# Fitting a minibinder to a DinB-like protein

The target is a DinB-like domain-containing protein from Acidobacteriaceae, and the binder is a 74-residue miniprotein. Nothing here was tested in the lab: every structure and every effect on binding is a model's prediction.

Target sequence: MIEQQKRELIDELSHWASERLAFRPTSNEWSALQMVDHLIRTEREILLVTYSNEHQLHRIGLIDHLRTRFLEGLFRSDRKVKVPSTASVVLPGIDVQLPILTAEWLEVRAKLAQNVDRLLAGPHGMALFHHPVGGWMSMQAVLNFLSVHLVHHRFQLQRLRAASVHLQPLDVSPFSQ

Starting binder: SAADLDLPIDAETARRVLRAAGGGDEDLDDEALVERYARLLTEQRDYVMSLSNAEYVALYRRRYYGDDADAPPR

A model of the two together, with the target as the first chain:
Amino acid sequence: MIEQQKRELIDELSHWASERLAFRPTSNEWSALQMVDHLIRTEREILLVTYSNEHQLHRIGLIDHLRTRFLEGLFRSDRKVKVPSTASVVLPGIDVQLPILTAEWLEVRAKLAQNVDRLLAGPHGMALFHHPVGGWMSMQAVLNFLSVHLVHHRFQLQRLRAASVHLQPLDVSPFSQ
Amino acid sequence: SAADLDLPIDAETARRVLRAAGGGDEDLDDEALVERYARLLTEQRDYVMSLSNAEYVALYRRRYYGDDADAPPR
């Protein structure tokens, strides 16, 4: 599921002109490239935390299940969810371009795929990842979150698509077969 | 190959990336550019997959929230 969602997003953005990809409606809003960078960084952070805790299983309590459902509900809404970013080492805009972000996403997803079956087969009711809002999350809950989080940002892209149409040349795709 | 990566790779994209990486694309046709770019992506993927999870964490460790929030610029 999440691999198809990534592919569909990259396929859509590959048709956008370079100006459109980098366009920010205001200085307080992300471009399409920044949204993709945020998705990739979120996935990478999840992997880094999970793999750091690989030998430290944590019991998932009732409160964690409620927190996880709240987190999923929050991102299923059309409400904008702000996440503070510490961008000192991942600065968007040095050389943030779709091909480079695509390569980074391929890398993160390869590392996830290498481990996902083993992590899903782990003991029931145990977690390696703690989300600050969502609590201790099983690997299945993490995969569900990645899907919901990506869909949430596609709603933001719908609004950005409308606001940036004037930057797209008519009848010309920036990506062609 | 580009098909093995399941990504939309075209010659314009490949030329842009290879130019940013230091050139050498003037002598390549579109098919060769796509193949070179696909090879770079494959090599990067294979490198990351060759790392243990501990090595992966050490390579990509970053401070993000509530710590020394800014890493020094390069």
């Amino acid at each position: 599921m999440i691999e198809q969602q990534k592919r569909e997003l990259i396929d859509e953005l590959s048709h956008w002109a370079s100006e459109r990809l980098a366009f920010r409606p205001t200085s307080n809003e992300w471009s399409a490239l920044q949204m993709v960078d945020h998705l990739i960084r979120t996935e990478r952070e999840i992997l880094l935390v999970t793999y750091s805790n690989e030998h430290q299983l944590h019991r998932i309590g009732l409160i964690d299940h409620l927190r996880t459902r709240f987190l999923e509900g929050l991102f299923r809404s059309d409400r904008k969810v702000k996440v503070p970013s510490t961008a000192s080492v991942v600065l968007p805009g040095i050389d943030v371009q779709l091909p480079i972000l695509t390569a980074e996403w391929l890398e993160v997803r390869a590392k996830l795929a290498q481990n996902v079956d083993r992590l899903l087969a782990g003991p029931h009711g145990m977690a390696l990842f703690h989300h600050p809002v969502g609590g201790w999350m099983s690997m299945q809950a993490v995969l569900n979150f990645l899907s919901v989080h990506l869909v949430h940002h596609r709603f933001q892209l719908q609004r950005l698509r409308a606001a940036s149409v004037h930057l797209q040349p008519l009848d010309v795709s920036p990506f062609s077969q | 190959s580009a098909a093995d990566l399941d990504l939309p790779i075209d010659a314009e994209t490949a030329r842009r990336v290879l130019r940013a990486a230091g050139g050498g694309d003037e002598d390549l046709d579109d098919e060769a550019l796509v193949e070179r770019y696909a090879r770079l992506l494959t090599e990067q993927r294979d490198y990351v997959m060759s790392l243990s999870n501990a090595e992966y964490v050490a390579l990509y460790r970053r401070r993000y929230y509530g710590d020394d929030a800014d890493a020094p610029p390069r």

The binder starts out lying across a mostly helical face of the target. Its helix 3 follows the target helix running from Ala103 to Gln114, while its helix 4 covers target Arg44, Leu48 and Tyr51. Its N-terminal loop reaches target Arg7 and Ile10, and its helix 1 rests on target Pro99.

## Design 1

The binder's helix 4 takes Arg61→Phe and Tyr64→Leu, and its tail takes Ala71→Thr. Arg61 grazes target Leu48 and Ser52, Tyr64 rests on target Val89, and Ala71 has no lasting contact.

Under these substitutions, predicted binding is essentially unaffected, so the starting design stays. Leu64 meets target Leu48 instead, while Phe61 and Thr71 find no partner. One hydrophobic contact may simply replace another.

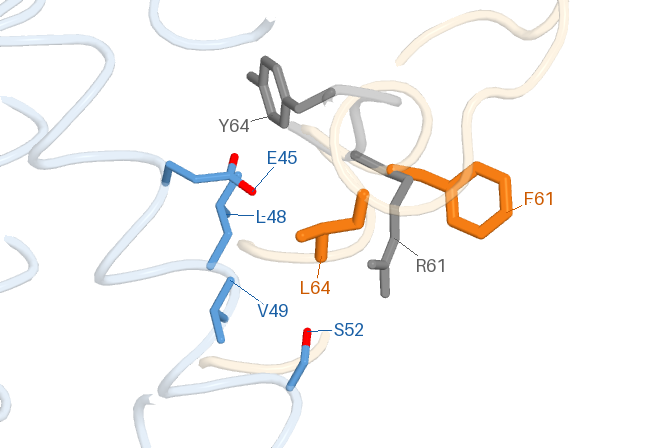
Tyr64→Leu and Arg61→Phe near target Glu45, Leu48, Val49 and Ser52, with old side chains gray, new ones orange and target residues blue. The close-ups each come from a single predicted structure, whose polar contacts are dashed; the text follows the consensus of the predictions, so the two can differ.

## Design 2

Asp10→Ser alters a binder loop residue with no stable contact. Val48→Ser, in helix 3, replaces a side chain lying against target Glu107 and Lys111.

After these substitutions, the predicted affinity is higher, making this the best design so far. Ser48 hydrogen-bonds to target Glu107 and, through its backbone, to Lys111. A small hydroxyl plausibly suits these charged neighbors better than valine's methyl groups, though Ser10, still without a partner, could contribute indirectly.

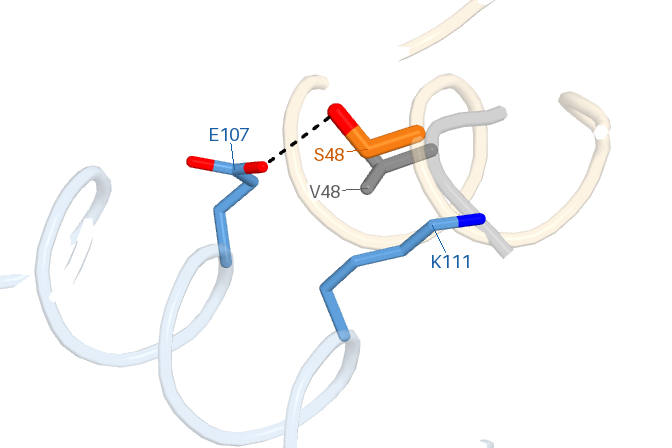
Val48→Ser beside target Glu107 and Lys111.

## Design 3

Leu7→Ala and Pro8→Leu change the binder's N-terminal loop, where Leu7 touches target Ile10 and Leu106, and Pro8 touches target Asp11.

Introducing them is expected to leave binding about the same, and neither is kept. Both new residues make backbone hydrogen bonds to target Arg7, and Leu8 takes over the Leu106 contact, perhaps offsetting the lost salt bridge between binder Asp6 and Arg7.

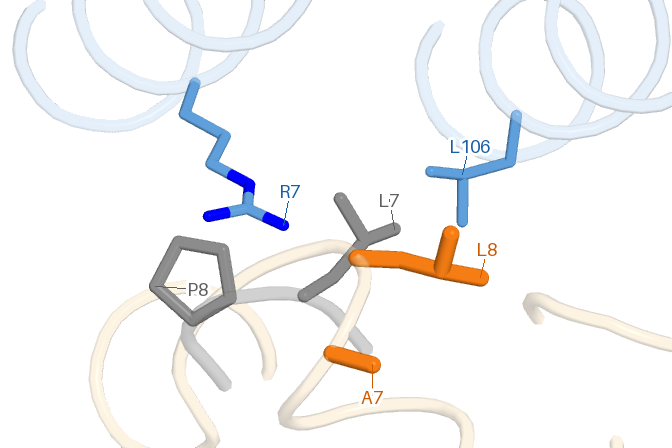
Leu7→Ala and Pro8→Leu with target Arg7 and Leu106.

## Design 4

Leu41→Gln replaces a helix 3 residue nestled against target Thr102 and Ala103. Leu51→Phe changes the following loop, whose backbone hydrogen-bonds to target Lys111.

Under this pair, modelled binding is far worse, and both are dropped. The binder shifts, with Gln41 against target Ala103 and Leu106, while Phe51 keeps the backbone bond. A polar amide may suit that greasy patch poorly, or the ring may disturb the loop.

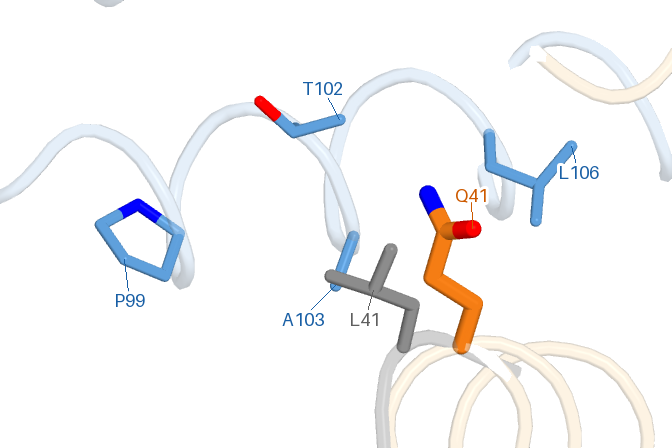
Leu41→Gln among target Pro99, Thr102, Ala103 and Leu106.

## Design 5

Ser48→Gln replaces the hydroxyl bonded to target Glu107. Asn53→Tyr, at the start of helix 4, replaces an amide that touches target Tyr51 and hydrogen-bonds to Glu54 and Asn115.

After these substitutions, the computed affinity is lower, so they are set aside. In a shifted pose, Tyr53 bonds to the backbone of target Leu47 and Tyr51, but the hydrogen bonds to Glu54, Asn115 and Glu107 are gone. Short polar side chains may fit these spots better.

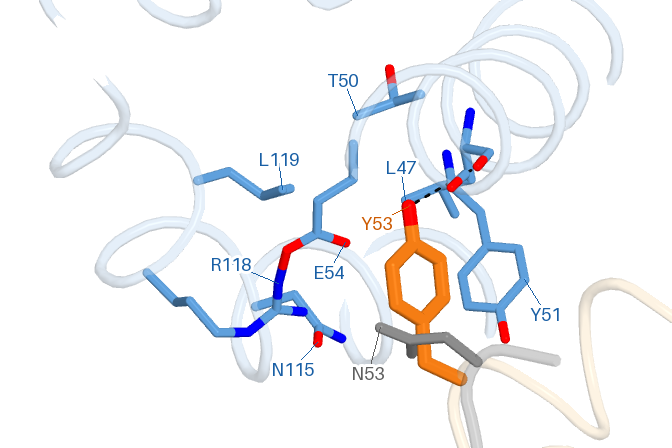
Asn53→Tyr near target Leu47, Tyr51, Glu54 and Asn115.

## Design 6

Ser48→Lys and Asn53→Val revisit the binder residues that bond to target Glu107, Glu54 and Asn115.

Introducing them is predicted to lower binding sharply, and they are discarded. No reliable pose emerges, so explanations are tentative: valine's side chain cannot hydrogen-bond, and lysine would bring positive charge near target Lys111.

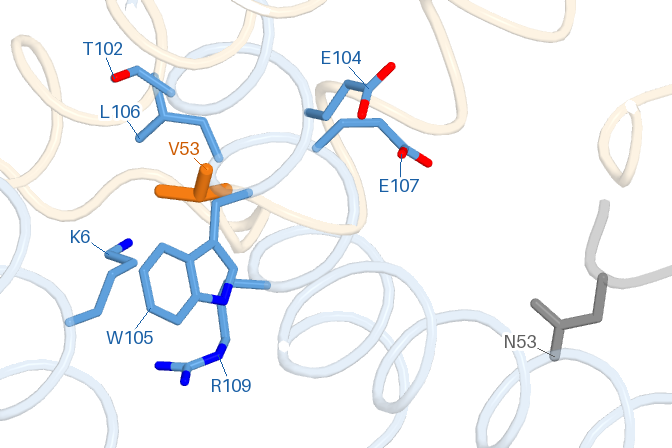
Asn53→Val laid onto the earlier pose, with target residues including Thr102, Glu104, Leu106 and Glu107.

## Design 7

The binder takes Gln44→Glu, Asn53→Asp and Asp67→Glu. Gln44, in helix 3, lies against target Glu104 and Glu107; Asn53 bonds to target Glu54 and Asn115; Asp67, in the tail, has no regular partner.

Under these substitutions, predicted binding is worse, and none is retained. Asp53 gains a salt bridge to target Arg118 but loses both hydrogen bonds and sits near the like-charged Glu54. Glu44 only brushes target Ala103 and Glu107. Acid facing acid is a likely cost at both positions.

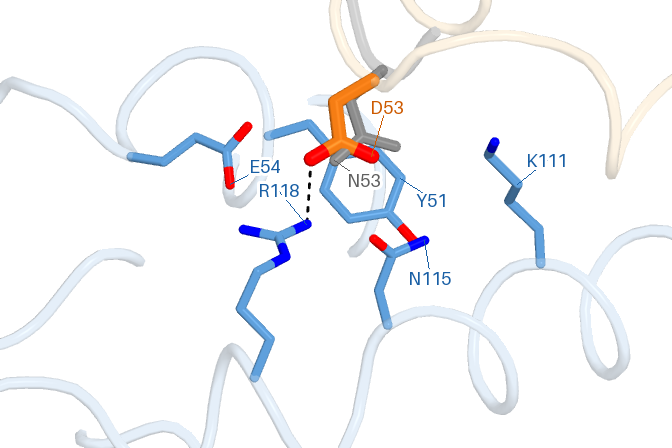
Asn53→Asp among target Tyr51, Glu54, Asn115 and Arg118.

## Design 8

Leu7→Phe enlarges the loop residue touching target Ile10 and Leu106, while Arg74→Lys changes the binder's unengaged C-terminus.

After these substitutions, the expected affinity is about the same, so the best design so far stands. Phe7 merely skims the target, Lys74 stays free, and binder Asp6 loses its salt bridge. These loop contacts seem to count for little.

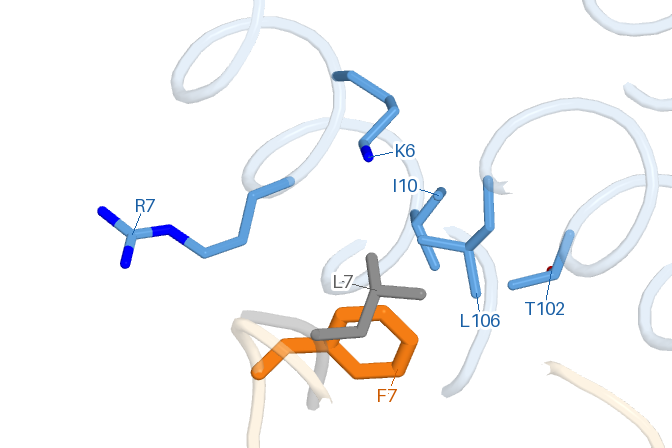
Leu7→Phe near target Arg7, Ile10, Thr102 and Leu106.

## Design 9

This design combines Leu5→Glu, Tyr37→Val and Tyr60→Met. Binder Leu5 and Tyr37 lightly touch target Leu106 and Pro99, respectively, and Tyr60, in helix 4, covers target Arg44 and Leu48.

Introducing them lowers predicted binding greatly, and they are left behind. The binder moves, Glu5 reaches target Ala110 and Ala113, Val37 loses touch, and Met60 retains only Leu48. Losing a broad ring against Arg44 may matter, although any of the three could be responsible.

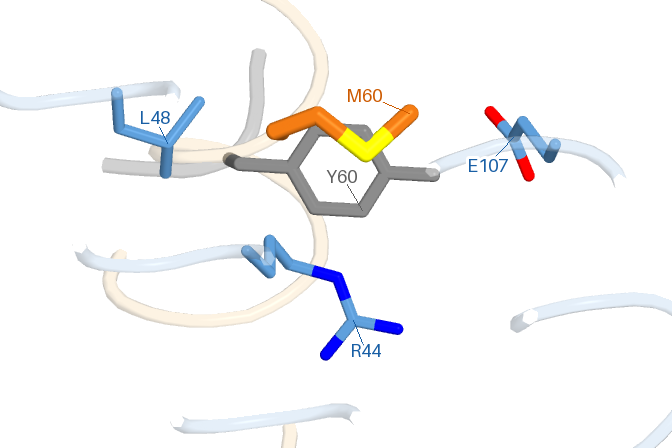
Tyr60→Met with target Arg44, Leu48 and Glu107.

## Design 10

Next come Leu7→Ile, Val17→Tyr and Tyr65→Lys. Binder Leu7 contacts target Ile10 and Leu106, Val17 in helix 1 sits on target Pro99, and Tyr65 grazes target Glu45 and Val89.

Under this set, computed binding hardly changes, and nothing carries forward. Ile7 keeps Ile10, Tyr17 spreads across target Pro99 and Ile100, and Lys65 loses contact. Helix 3 gives up some packing, so gains and losses may cancel.

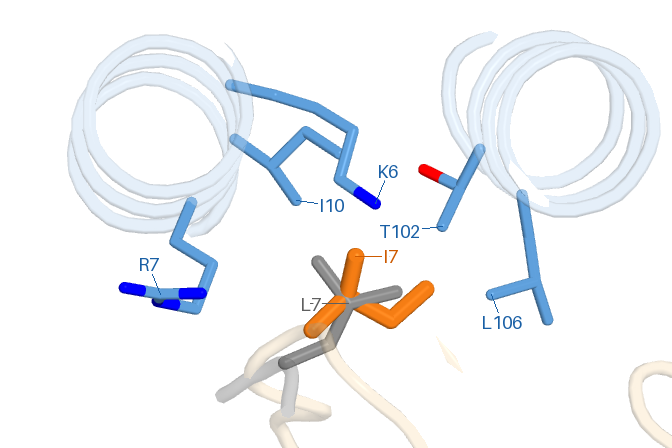
Leu7→Ile near target Arg7, Ile10, Thr102 and Leu106.

## Design 11

Asp6→Glu, Pro8→Glu and Leu51→Glu all fall in binder loops. Asp6 pairs with target Arg7 close to Glu3, Pro8 touches target Asp11, and the Leu51 backbone bonds to target Lys111.

After these substitutions, the predicted affinity is much lower, and they are dropped. The model cannot place the binder with confidence. Glu8 might repel target Asp11, or Leu51 might be needed to shape its loop.

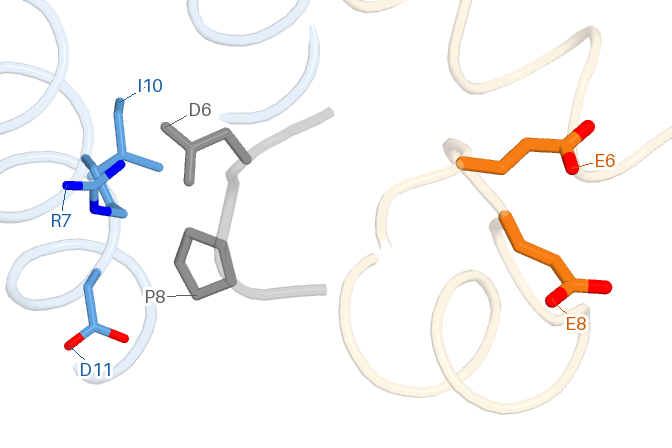
Pro8→Glu and Asp6→Glu laid onto the earlier pose, with target Arg7, Ile10 and Asp11.

## Design 12

Asp6→Tyr and Pro8→His replace the loop residues facing target Arg7 and Asp11. Tyr56→Glu replaces a helix 4 ring that packs among target Leu48, Tyr51, Glu107 and Lys111 and hydrogen-bonds to Arg44 and Glu107.

Introducing these is expected to weaken binding severely, so none stays. There is no trustworthy pose to inspect. Since the loop has tolerated other changes, suspicion falls on Glu56, which would trade a ring for an acid beside target Glu107.

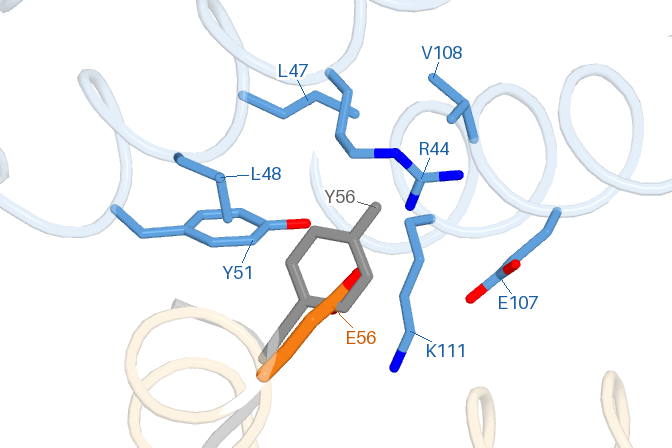
Tyr56→Glu with target Arg44, Leu48, Tyr51, Glu107 and Lys111.

## Design 13

Asp6→Glu lengthens the binder acid paired with target Arg7, and Tyr56→Asp replaces the ring between target Leu48 and Lys111.

Under this pair, modelled binding is far worse, with no dependable pose, and both are discarded. The substitution at 6 is chemically mild, which points toward the missing tyrosine without isolating it.

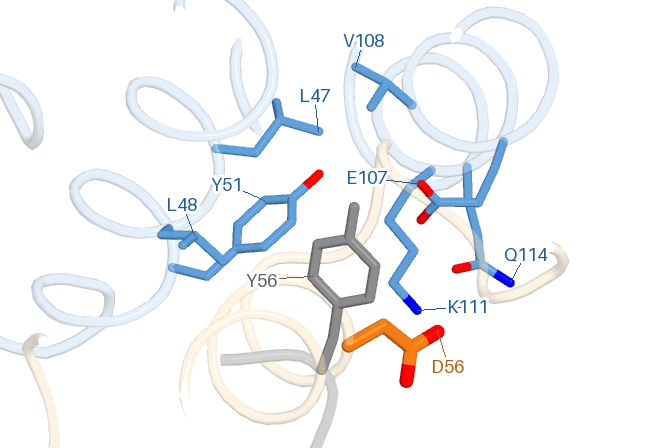
Tyr56→Asp laid onto the earlier pose, near target Leu48, Tyr51, Glu107 and Lys111.

## Design 14

Ser48→Val restores the original residue opposite target Glu107, alongside Met49→Leu and Asn53→Asp. Binder Met49, in helix 3, touches target Ala110 and makes a backbone hydrogen bond to Gln114; Asn53 bonds to target Glu54 and Asn115.

After these substitutions, the computed affinity is lower, and the set is not kept. Leu49 adds packing on target Gln114, but Val48 forfeits the hydrogen bond to Glu107, and Asp53 again pairs with Arg118 while crowding Glu54. The polar losses probably outweigh any gain.

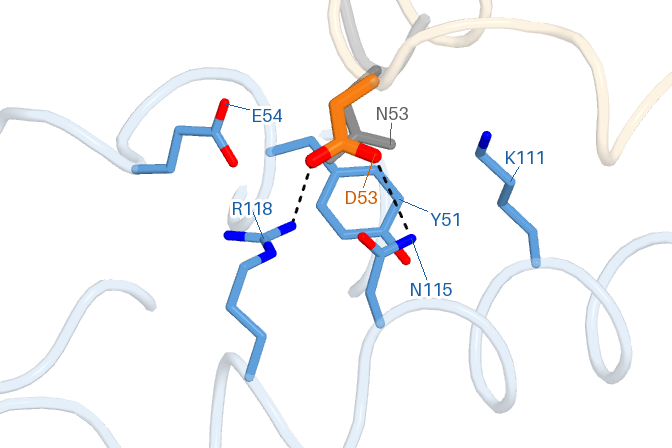
Asn53→Asp beside target Tyr51, Glu54, Asn115 and Arg118.

## Design 15

The binder takes Leu5→Phe, Leu51→Gln and Tyr56→Leu. Leu5 brushes target Leu106, the Leu51 backbone holds target Lys111, and Tyr56 bridges target Arg44 and Glu107.

Introducing them is predicted to cut binding steeply, and they are set aside. No convincing pose results. Leucine at 56 lacks both tyrosine's ring and its hydroxyl, so hydrophobicity alone may not suffice, though losing Leu51 could also explain the drop.

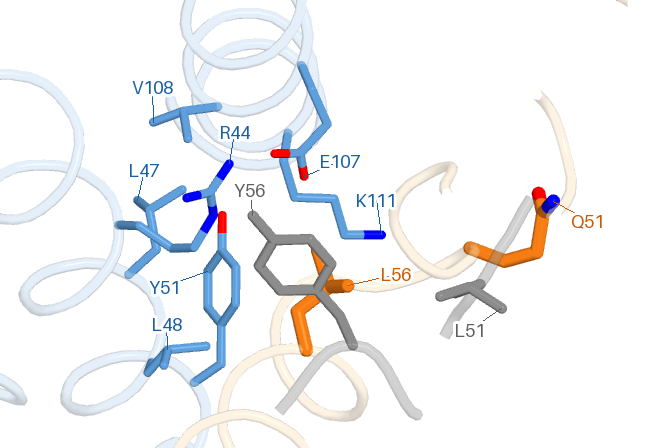
Tyr56→Leu and Leu51→Gln laid onto the earlier pose, with target Arg44, Leu48, Tyr51, Glu107 and Lys111.

## Design 16

Met49→Leu, at the residue facing target Ala110 and Gln114, is joined by Glu31→Pro in helix 3 and Ala71→Leu in the tail. Neither Glu31 nor Ala71 has a lasting target contact.

Under these substitutions, predicted binding is better, and this becomes the best design so far. Leu49 packs on both Ala110 and Gln114, this time with binder Ser48 and Asn53 intact. The pose shifts, and binder Leu5 joins the same patch as Asp6 and Leu7 lose their earlier contacts. Fuller coverage there may explain the gain, but Pro31 and Leu71, though still off the target, could act indirectly.

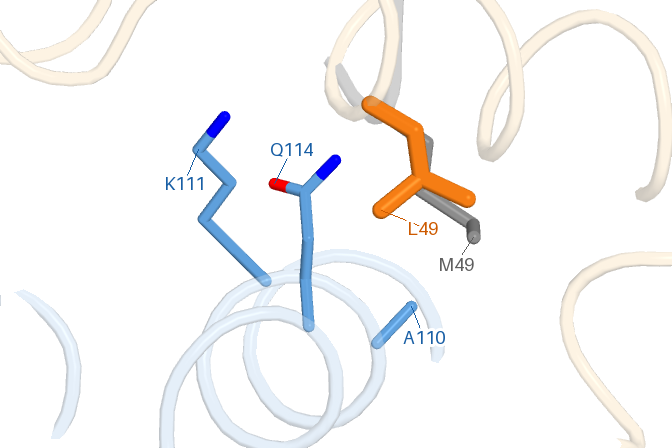
Met49→Leu with target Ala110, Lys111 and Gln114.

## The resulting binder

Design 16 is the best overall, carrying Asp10→Ser, Glu31→Pro, Val48→Ser, Met49→Leu and Ala71→Leu. It is predicted to bind far better than the starting design, with a confidently modelled interface.

Final binder: SAADLDLPISAETARRVLRAAGGGDEDLDDPALVERYARLLTEQRDYSLSLSNAEYVALYRRRYYGDDADLPPR

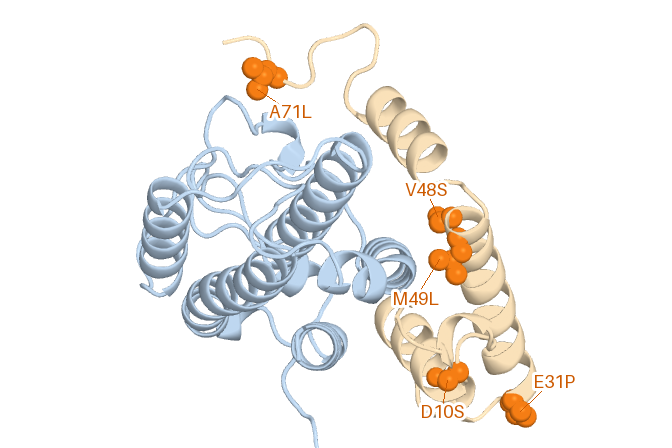
The final complex, with the target pale blue, the binder pale orange and side chains that differ from the start as orange spheres.

## What this target wants

The predictions favor an interface carried by binder helices 3 and 4, though substitutions always came in groups, so each position's role is inferred. They favor tyrosines at 56 and 60 over target Arg44 and Leu48, with Tyr56 also bonding to Glu107. Short, neutral hydrogen-bonding side chains suit the charged spots: Ser48 for target Glu107, and Asn53 for target Glu54 and Asn115. Leucines at 5, 41 and 49 cover the target surface from Ala103 to Gln114, while binder position 7 accepts varied hydrophobic residues.

The predictions argue against acids facing target Glu54 or Glu107, long side chains at binder position 48, and replacing binder Leu51, Asn53 or Tyr56. Every design that changed one of those three was predicted to bind more weakly.